# Recognition of cell division protein SepF by a nanobody

The target is cell division protein SepF, from environmental samples: MIVHRAVLDDITGIPDILDWLSDGDIVILEMSRLLTAETELKMAVDKIQSFVEADMAGEVIRLGQSRLLLLPSTFDISEGESFAY

The starting nanobody, numbered sequentially along its chain: QVQLVESGGGLVQAGGSLTLSCVASGRTSSIKVVGWFRQAPGKEREFVAAIYRSSGITNYADSVKGRFTISRDDAKNTVYLQMNSLKPEETAVYYCAAADSVFLGTSPSDYDYWGQGTQVTVSS

Predicted complex (target, then binder):
């Protein structure tokens, strides 16, 4: 298992990110170069979230104004856990 | 299904303060972002503030920075908008909105679920 730190310049980088996730790796994705193009940033975020969450059963977590944490399906986040009493 | 219910609206004097609440119910686990919008008569719905639920990262419209504060209480599935130093031009219906996207959006089209709104009236 590898944790990748990657910078997304445009949507052409998405296939490589998905290959890493399909291998069971984690991605910390920096998108600061898109912050001034809000429409393009939204398109990239929604496309990544759709592939990761809908297609791969993974999870996307926002870490700040410009960073996402991308988790493969083998991981869960603590906020999604519920404990029965 | 997600339901959003706003409360806390009313009449307030200019310079006064008001706290709005938005309670989410239903299948709320998918909600990533909650925001507030407002619509004055004859105008388009405009962005006020938004918060990313899990970490509390926020975004504010420039016109409200320093006067309004968005916050959350995840145990109650509730988001608050504290409005201080209110101005008459801030008279509007205030809407709570929520999104499954992690994008912290400023456009109404960025949001998937909407409340019915609560009236805020700021008198001079």
């Amino acid at each position: 298992m590898i944790v990748h730190r990657a910078v997304l310049d445009d949507i052409t980088g998405i296939p490589d990110i998905l290959d890493w996730l399909s291998d069971g790796d984690i991605v910390i994705l920096e998108m600061s170069r898109l912050l001034t193009a809000e429409t393009e940033l939204k398109m990239a975020v929604d496309k990544i979230q759709s592939f990761v969450e809908a297609d791969m059963a993974g999870e996307v977590i926002r870490l700040g104004q410009s960073r996402l944490l991308l988790l493969p399906s083998t991981f869960d986040i603590s906020e999604g856990e519920s404990f029965a009493y | 299904q997600v339901q959003l219910v706003e409360s806390g609206g009313g009449l307030v004097q200019a310079g006064g303060s008001l706290t709005l609440s938005c309670v989410a119910s239903g299948r709320t686990s998918s909600i990533k972002v909650v925001g507030w919008f407002r619509q004055a008569p004859g105008k388009e719905r405009e962005f006020v503030a938004a918060i990313y639920r899990s970490s509390g990262i926020t975004n504010y419209a420039d016109s409200v920075k320093g006067r309004f504060t968005i916050s959350r209480d995840d145990a109650k599935n509730t988001v608050y908008l504290q409005m201080n130093s209110l101005k008459p031009e801030e008279t509007a219906v205030y809407y709570c909105a929520a999104a499954d996207s992690v994008f912290l959006g400023t456009s109404p089209s960025d949001y998937d679920y909407w409340g019915q709104g609560t009236q805020v009236t700021v008198s001079s």

Every structure and binding outcome described here is computed, and none comes from measurement.

## 1. Positions 57 and 102

Mutating the nanobody's isoleucine 57 to lysine and valine 102 to phenylalanine gives a far poorer predicted binder than the starting design, the initial baseline. There, Ile57 in CDR2 rests on target Leu63 and Gly64, and Val102 in CDR3 on target Gln49 and Val60. The candidate cannot be placed reliably, perhaps because of the added charge or bulk.

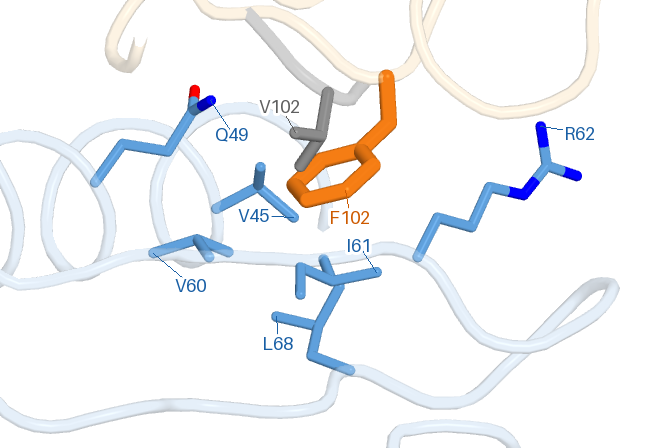
Valine 102 to phenylalanine near target Gln49, Val60 and Arg62, with the old side chain gray, the new one orange and target residues blue. Each close-up shows one of several predicted models, with close polar atoms joined by dashes; the text counts only contacts that most of the models share.

## 2. Positions 102 and 106

With valine 102 to threonine and threonine 106 to asparagine, the candidate is a much poorer predicted binder. No dependable pose emerges. Thr102 puts a hydroxyl where valine meets target Val60, and Asn106 replaces a hydrogen-bond partner of target Glu38, so either could be responsible.

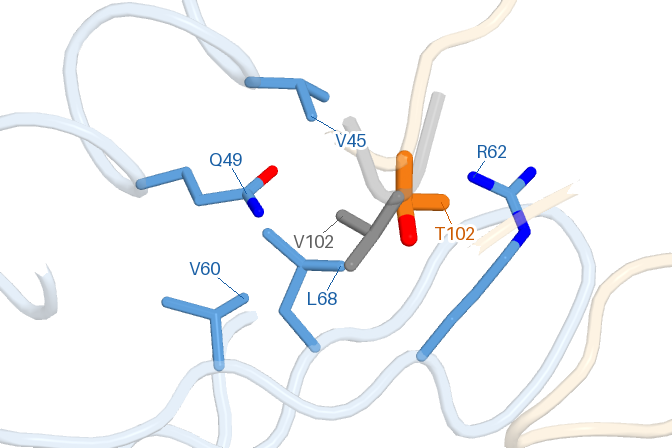
Valine 102 to threonine, overlaid on the baseline pose near target Gln49 and Val60.

## 3. Positions 57 and 103

Isoleucine 57 to threonine with phenylalanine 103 to tryptophan yields a better predicted binder, the new baseline. The pose shifts. Thr57 hydrogen-bonds to the target backbone at Arg62 and Gly64, which isoleucine's side chain cannot do.

Phe103 lies along the target helix bearing Leu41 and Val45. The larger Trp103 keeps those contacts and reaches further target residues, including Met31, Leu35, Arg62 and Leu68. Both mutations look chemically suitable, but their contributions cannot be separated.

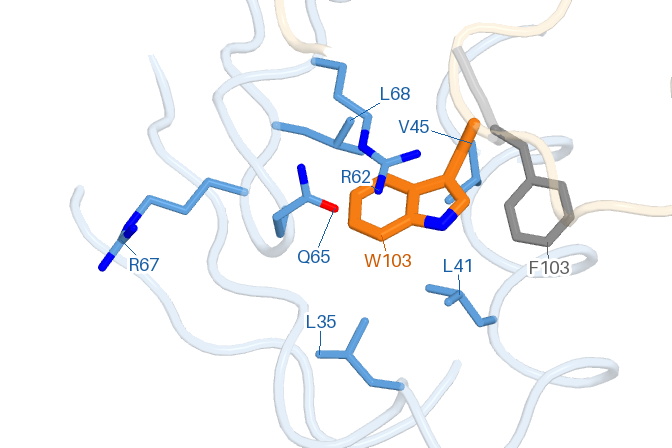
Phenylalanine 103 to tryptophan among target Leu35, Leu41, Val45, Arg62 and Leu68.

## 4. Position 103

Tryptophan 103 to serine makes a far poorer predicted binder, with no trustworthy pose. A small polar side chain presumably leaves the hydrophobic site around target Met31, Leu41, Val45 and Leu68 unfilled.

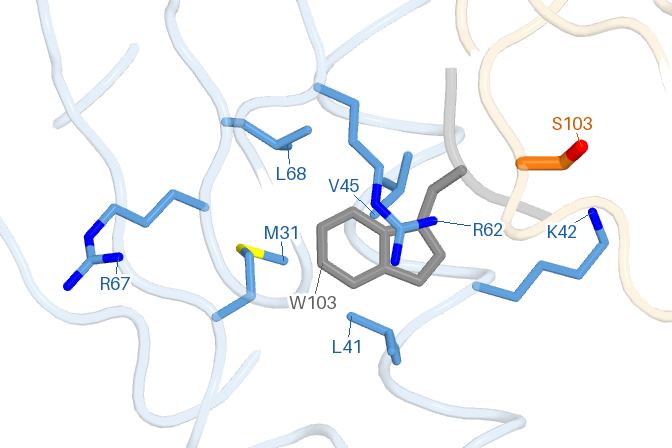
Tryptophan 103 to serine, overlaid on the baseline pose near target Met31, Leu41, Val45 and Leu68.

## 5. Position 52

A better predicted binder follows from tyrosine 52 to tryptophan, and it becomes the baseline. This CDR2 residue gives up its hydrogen bond to target Arg62 but still lies against it. The broader ring may offer a better surface for the arginine's long, flat-ended side chain.

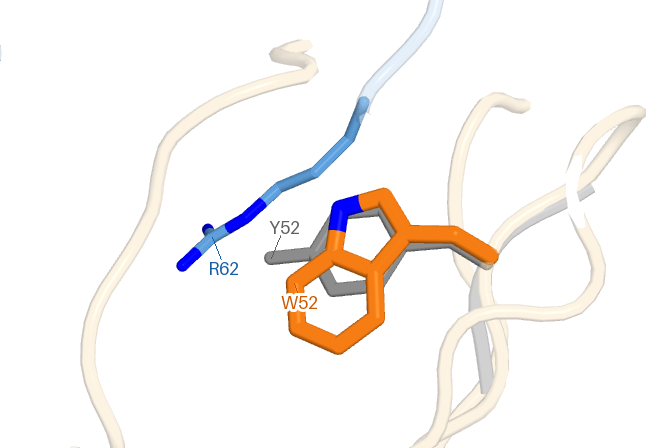
Tyrosine 52 to tryptophan beside target Arg62.

## 6. Positions 54 and 100

Serine 54 to arginine with aspartate 100 to leucine gives a comparable predicted binder, so the baseline stands. Arg54 forms salt bridges with target Glu59, Asp76 and Glu79, but the nanobody's Lys32 and Arg53 lose theirs to Glu59 and Glu79, respectively, suggesting an exchange without net gain. Position 100 bonds to target Gln49 through its backbone with either side chain.

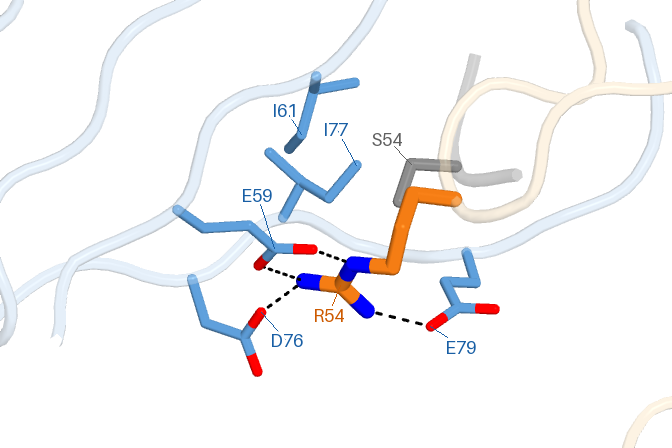
Serine 54 to arginine near target Glu59, Asp76 and Glu79.

## 7. Positions 101 and 110

The candidate carrying serine 101 to glycine and aspartate 110 to tyrosine is a poorer predicted binder. Gly101 loses serine's hydrogen bond to target Asp46, while Tyr110 meets target Lys42 where aspartate has no steady partner. The nanobody's Trp103 also slips from target Met31 and Val45, which may outweigh the new contacts.

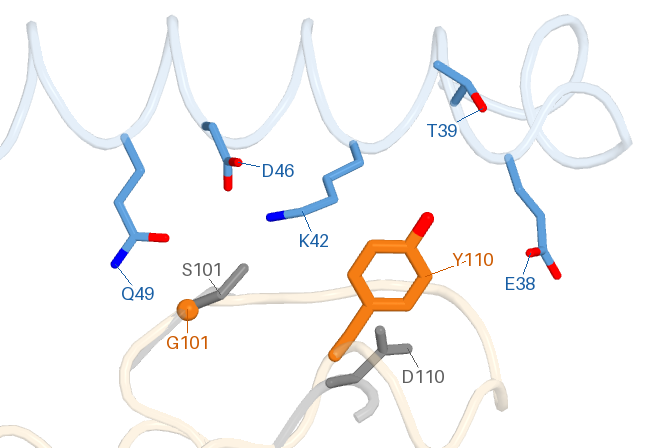
Serine 101 to glycine and aspartate 110 to tyrosine near target Lys42, Asp46 and Gln49.

## 8. Positions 55 and 102

Serine 55 to tyrosine plus valine 102 to alanine produces a far poorer predicted binder whose placement is uncertain. In the baseline, Ser55 hydrogen-bonds to the backbone of target Arg62, and Val102 covers the strand from target Val60 to Arg62. Tyrosine may be too large for the first role, or alanine too small for the second.

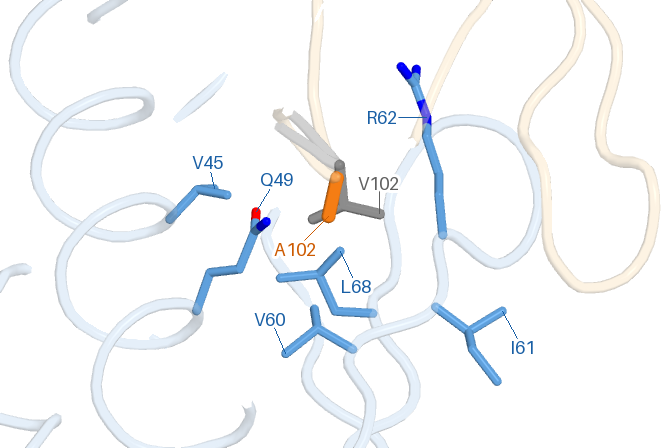
Valine 102 to alanine near target Gln49, Val60, Ile61 and Arg62.

## 9. Position 54

On its own, serine 54 to arginine leaves an essentially unchanged predicted binder and is not retained. Arg54 pairs with target Glu59 while the nanobody's Lys32 loses that partner, again suggesting competition between positive charges. The similar outcome in candidate 6 implies that Leu100 matters little there.

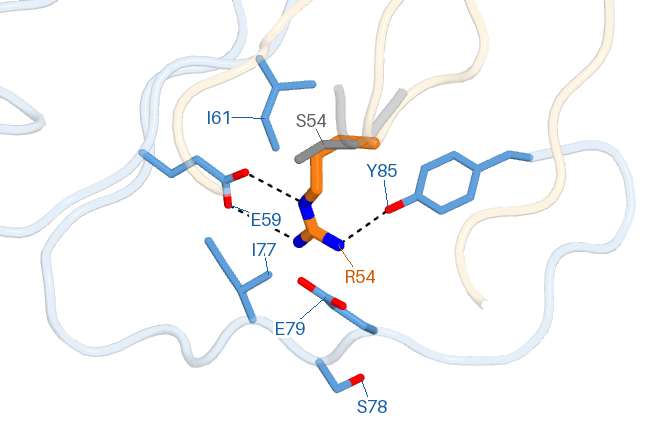
Serine 54 to arginine near target Glu59, Ile61, Ile77 and Glu79.

## 10. Positions 103 and 110

Tryptophan 103 to leucine and aspartate 110 to glutamate together make a much poorer predicted binder, lacking a credible pose. Asp110 has no steady contact to lose, so suspicion falls on Leu103, which is hydrophobic but may be too small to span tryptophan's site. The pairing leaves this unproven.

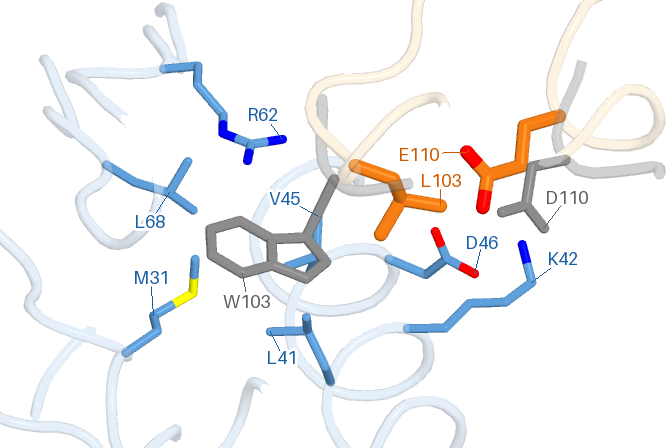
Tryptophan 103 to leucine and aspartate 110 to glutamate near target Met31, Leu41, Lys42 and Val45.

## 11. Position 104

Leucine 104 to glycine gives a better predicted binder and is carried into the baseline. Both residues only graze target Arg62. However, the nanobody's neighboring Trp103 gains contact with target Leu35 and a backbone hydrogen bond to Arg62. Glycine's small size and flexibility may let CDR3 seat the tryptophan more fully.

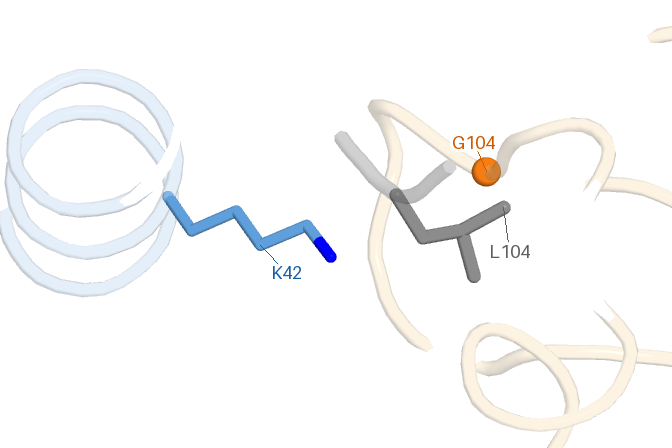
Leucine 104 to glycine, shown with target Lys42.

## 12. Position 103

With tryptophan 103 to histidine, the nanobody is a far poorer predicted binder and has no convincing pose. Histidine is aromatic, but its smaller, more polar ring probably cannot cover the surface formed by target Met31, Leu35, Leu41, Val45 and Leu68.

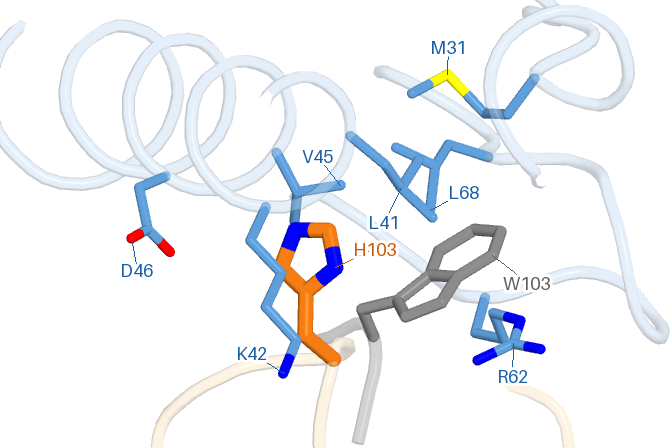
Tryptophan 103 to histidine, overlaid on the baseline pose near target Met31, Leu41, Val45 and Leu68.

## 13. Positions 54 and 101

Combining serine 54 to leucine with serine 101 to glycine makes a better predicted binder, which takes over as baseline. Leu54 gives up a hydrogen bond to target Glu79, stays against Ile61 and Ile77, and extends to Glu59. Meanwhile the nanobody's Arg53 gains a salt bridge to Glu59. Leucine may suit these isoleucines without competing for the acids. Ser101 has only marginal contacts to lose by now, although neither mutation is tested alone.

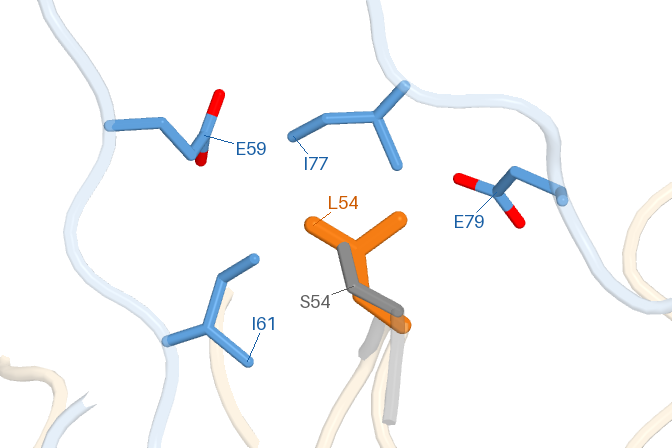
Serine 54 to leucine near target Glu59, Ile61, Ile77 and Glu79.

## 14. Position 32

Lysine 32 to isoleucine results in a far poorer predicted binder that cannot be reliably positioned. In the baseline, this CDR1 lysine forms salt bridges with target Glu53 and Glu59 and hydrogen-bonds to the backbone of Val60. Isoleucine's side chain can do neither, which likely explains the loss.

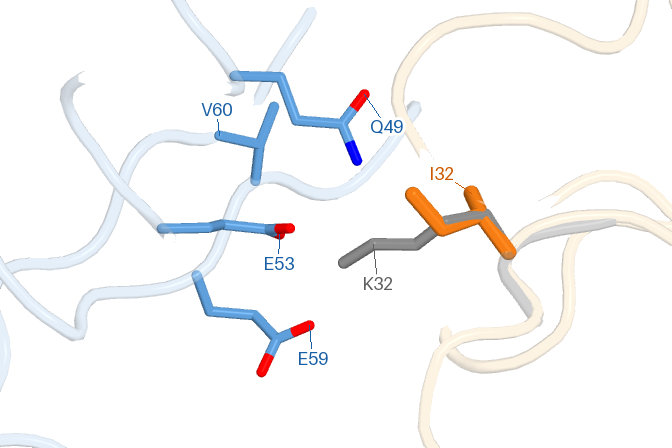
Lysine 32 to isoleucine, overlaid on the baseline pose near target Glu53, Glu59 and Val60.

## 15. Position 102

A much poorer predicted binder comes from valine 102 to serine. Ser102 keeps the backbone bond to target Gln49 and adds a side-chain bond to it, but loses contact with target Ile61 and Arg62. The extra hydrogen bond apparently cannot replace valine's close nonpolar fit.

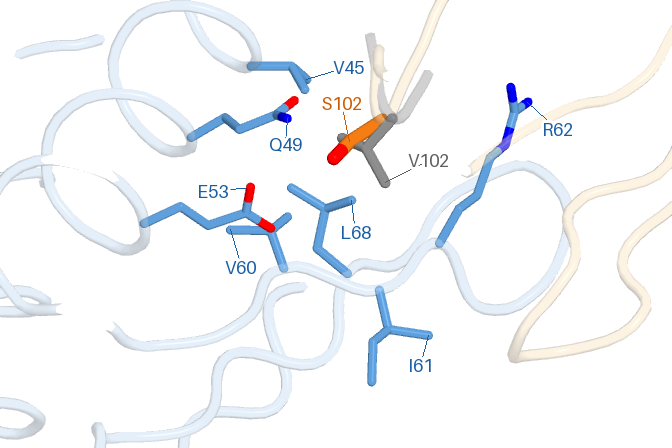
Valine 102 to serine near target Gln49, Val60, Ile61 and Arg62.

## 16. Positions 57 and 104

Threonine 57 to valine with glycine 104 to phenylalanine is a far poorer predicted binder. Valine resembles threonine in shape but lacks the hydroxyl that bonds to the target backbone at Arg62 and Gly64. Phe104 reaches target Leu41 and Lys42, while the nanobody's Asp110 loses its salt bridge to Lys42. Either mutation could account for the decline.

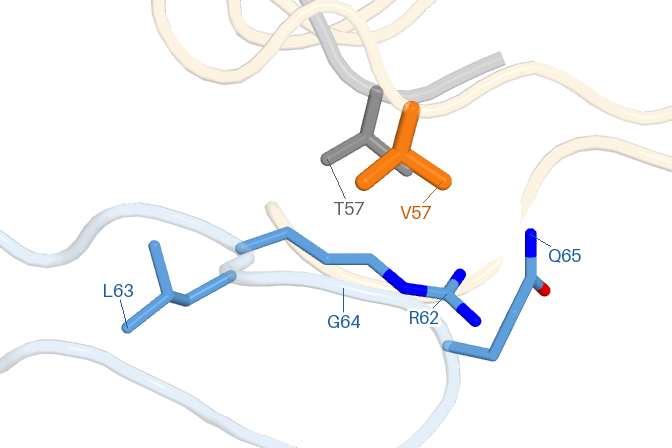
Threonine 57 to valine beside target Arg62, Leu63 and Gly64.

## 17. Positions 57 and 59

Mutating threonine 57 to serine and asparagine 59 to tyrosine gives a poorer predicted binder. Ser57 keeps the bond to the backbone of target Gly64 but loses the one to Arg62, perhaps because threonine's methyl helps orient the hydroxyl. Tyr59 leans on target Gln65, which asparagine only brushes, but the nanobody's Thr58 loses its backbone bond to that residue.

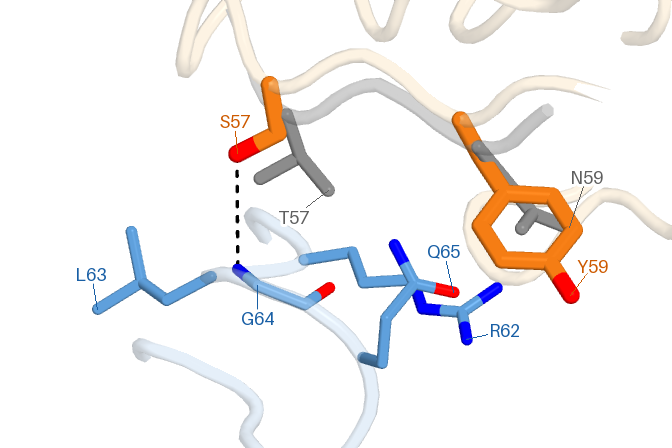
Threonine 57 to serine and asparagine 59 to tyrosine near target Arg62, Gly64 and Gln65.

## 18. Positions 52 and 104

The pairing of tryptophan 52 to glutamate and glycine 104 to tryptophan is a far poorer predicted binder. Despite its complementary charge, Glu52 hardly meets target Arg62. Trp104 gains a backbone bond to that arginine, but the nanobody's Ser55 and Thr57 lose bonds to the target backbone. The missing ring at 52, the bulk at 104, or both may unsettle the interface.

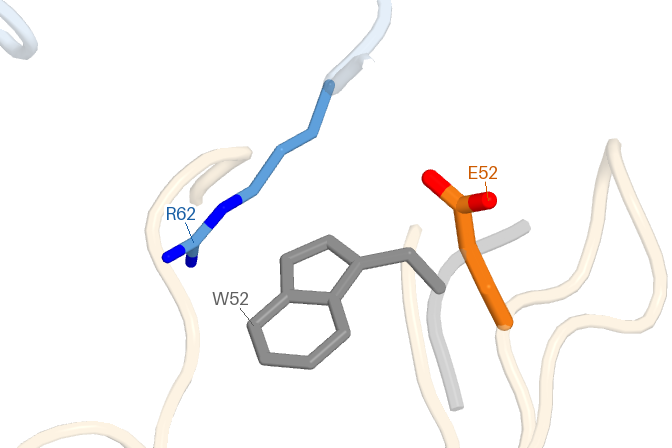
Tryptophan 52 to glutamate beside target Arg62.

## What SepF asks of a binder

Candidate 13 is the best overall, a far better predicted binder than the start, with a confidently modelled interface. It carries Trp52, Leu54, Thr57, Gly101, Trp103 and Gly104.

Its sequence: QVQLVESGGGLVQAGGSLTLSCVASGRTSSIKVVGWFRQAPGKEREFVAAIWRLSGTTNYADSVKGRFTISRDDAKNTVYLQMNSLKPEETAVYYCAAADGVWGGTSPSDYDYWGQGTQVTVSS

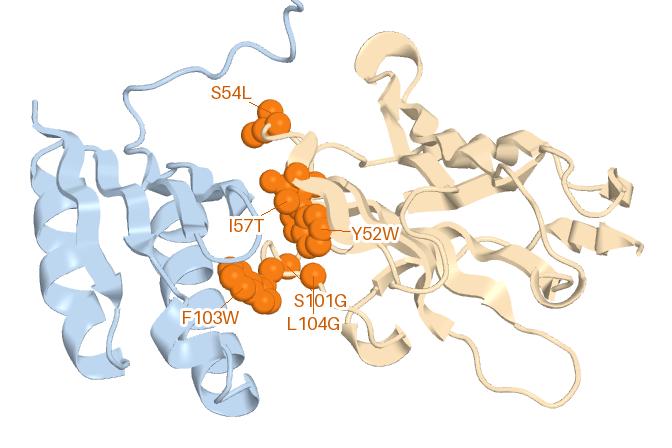
The final complex, with the target pale blue, the binder pale orange and side chains that differ from the start as orange spheres.

In CDR3, the predictions favor a large hydrophobic ring at 103, ideally tryptophan, filling the site among target Met31, Leu35, Leu41, Val45 and Leu68. They favor valine at 102, between target Gln49 and the Val60–Arg62 strand, and glycine at 104.

In CDR2, they favor tryptophan at 52 against target Arg62. The best design also has hydroxyls at 55 and 57 to meet the target backbone, and leucine at 54 beside target Ile61 and Ile77, though support for these comes from paired mutations. The target's acidic patch of Glu53, Glu59 and Glu79 calls for the positive charge of the nanobody's Lys32, joined by Arg53, while another arginine at 54 brings no predicted gain.

The predictions argue against small or polar replacements at 102 and 103, removing the charge at 32 and, less certainly, bulk at 104. New contacts appear worthwhile only when the existing anchors stay in place.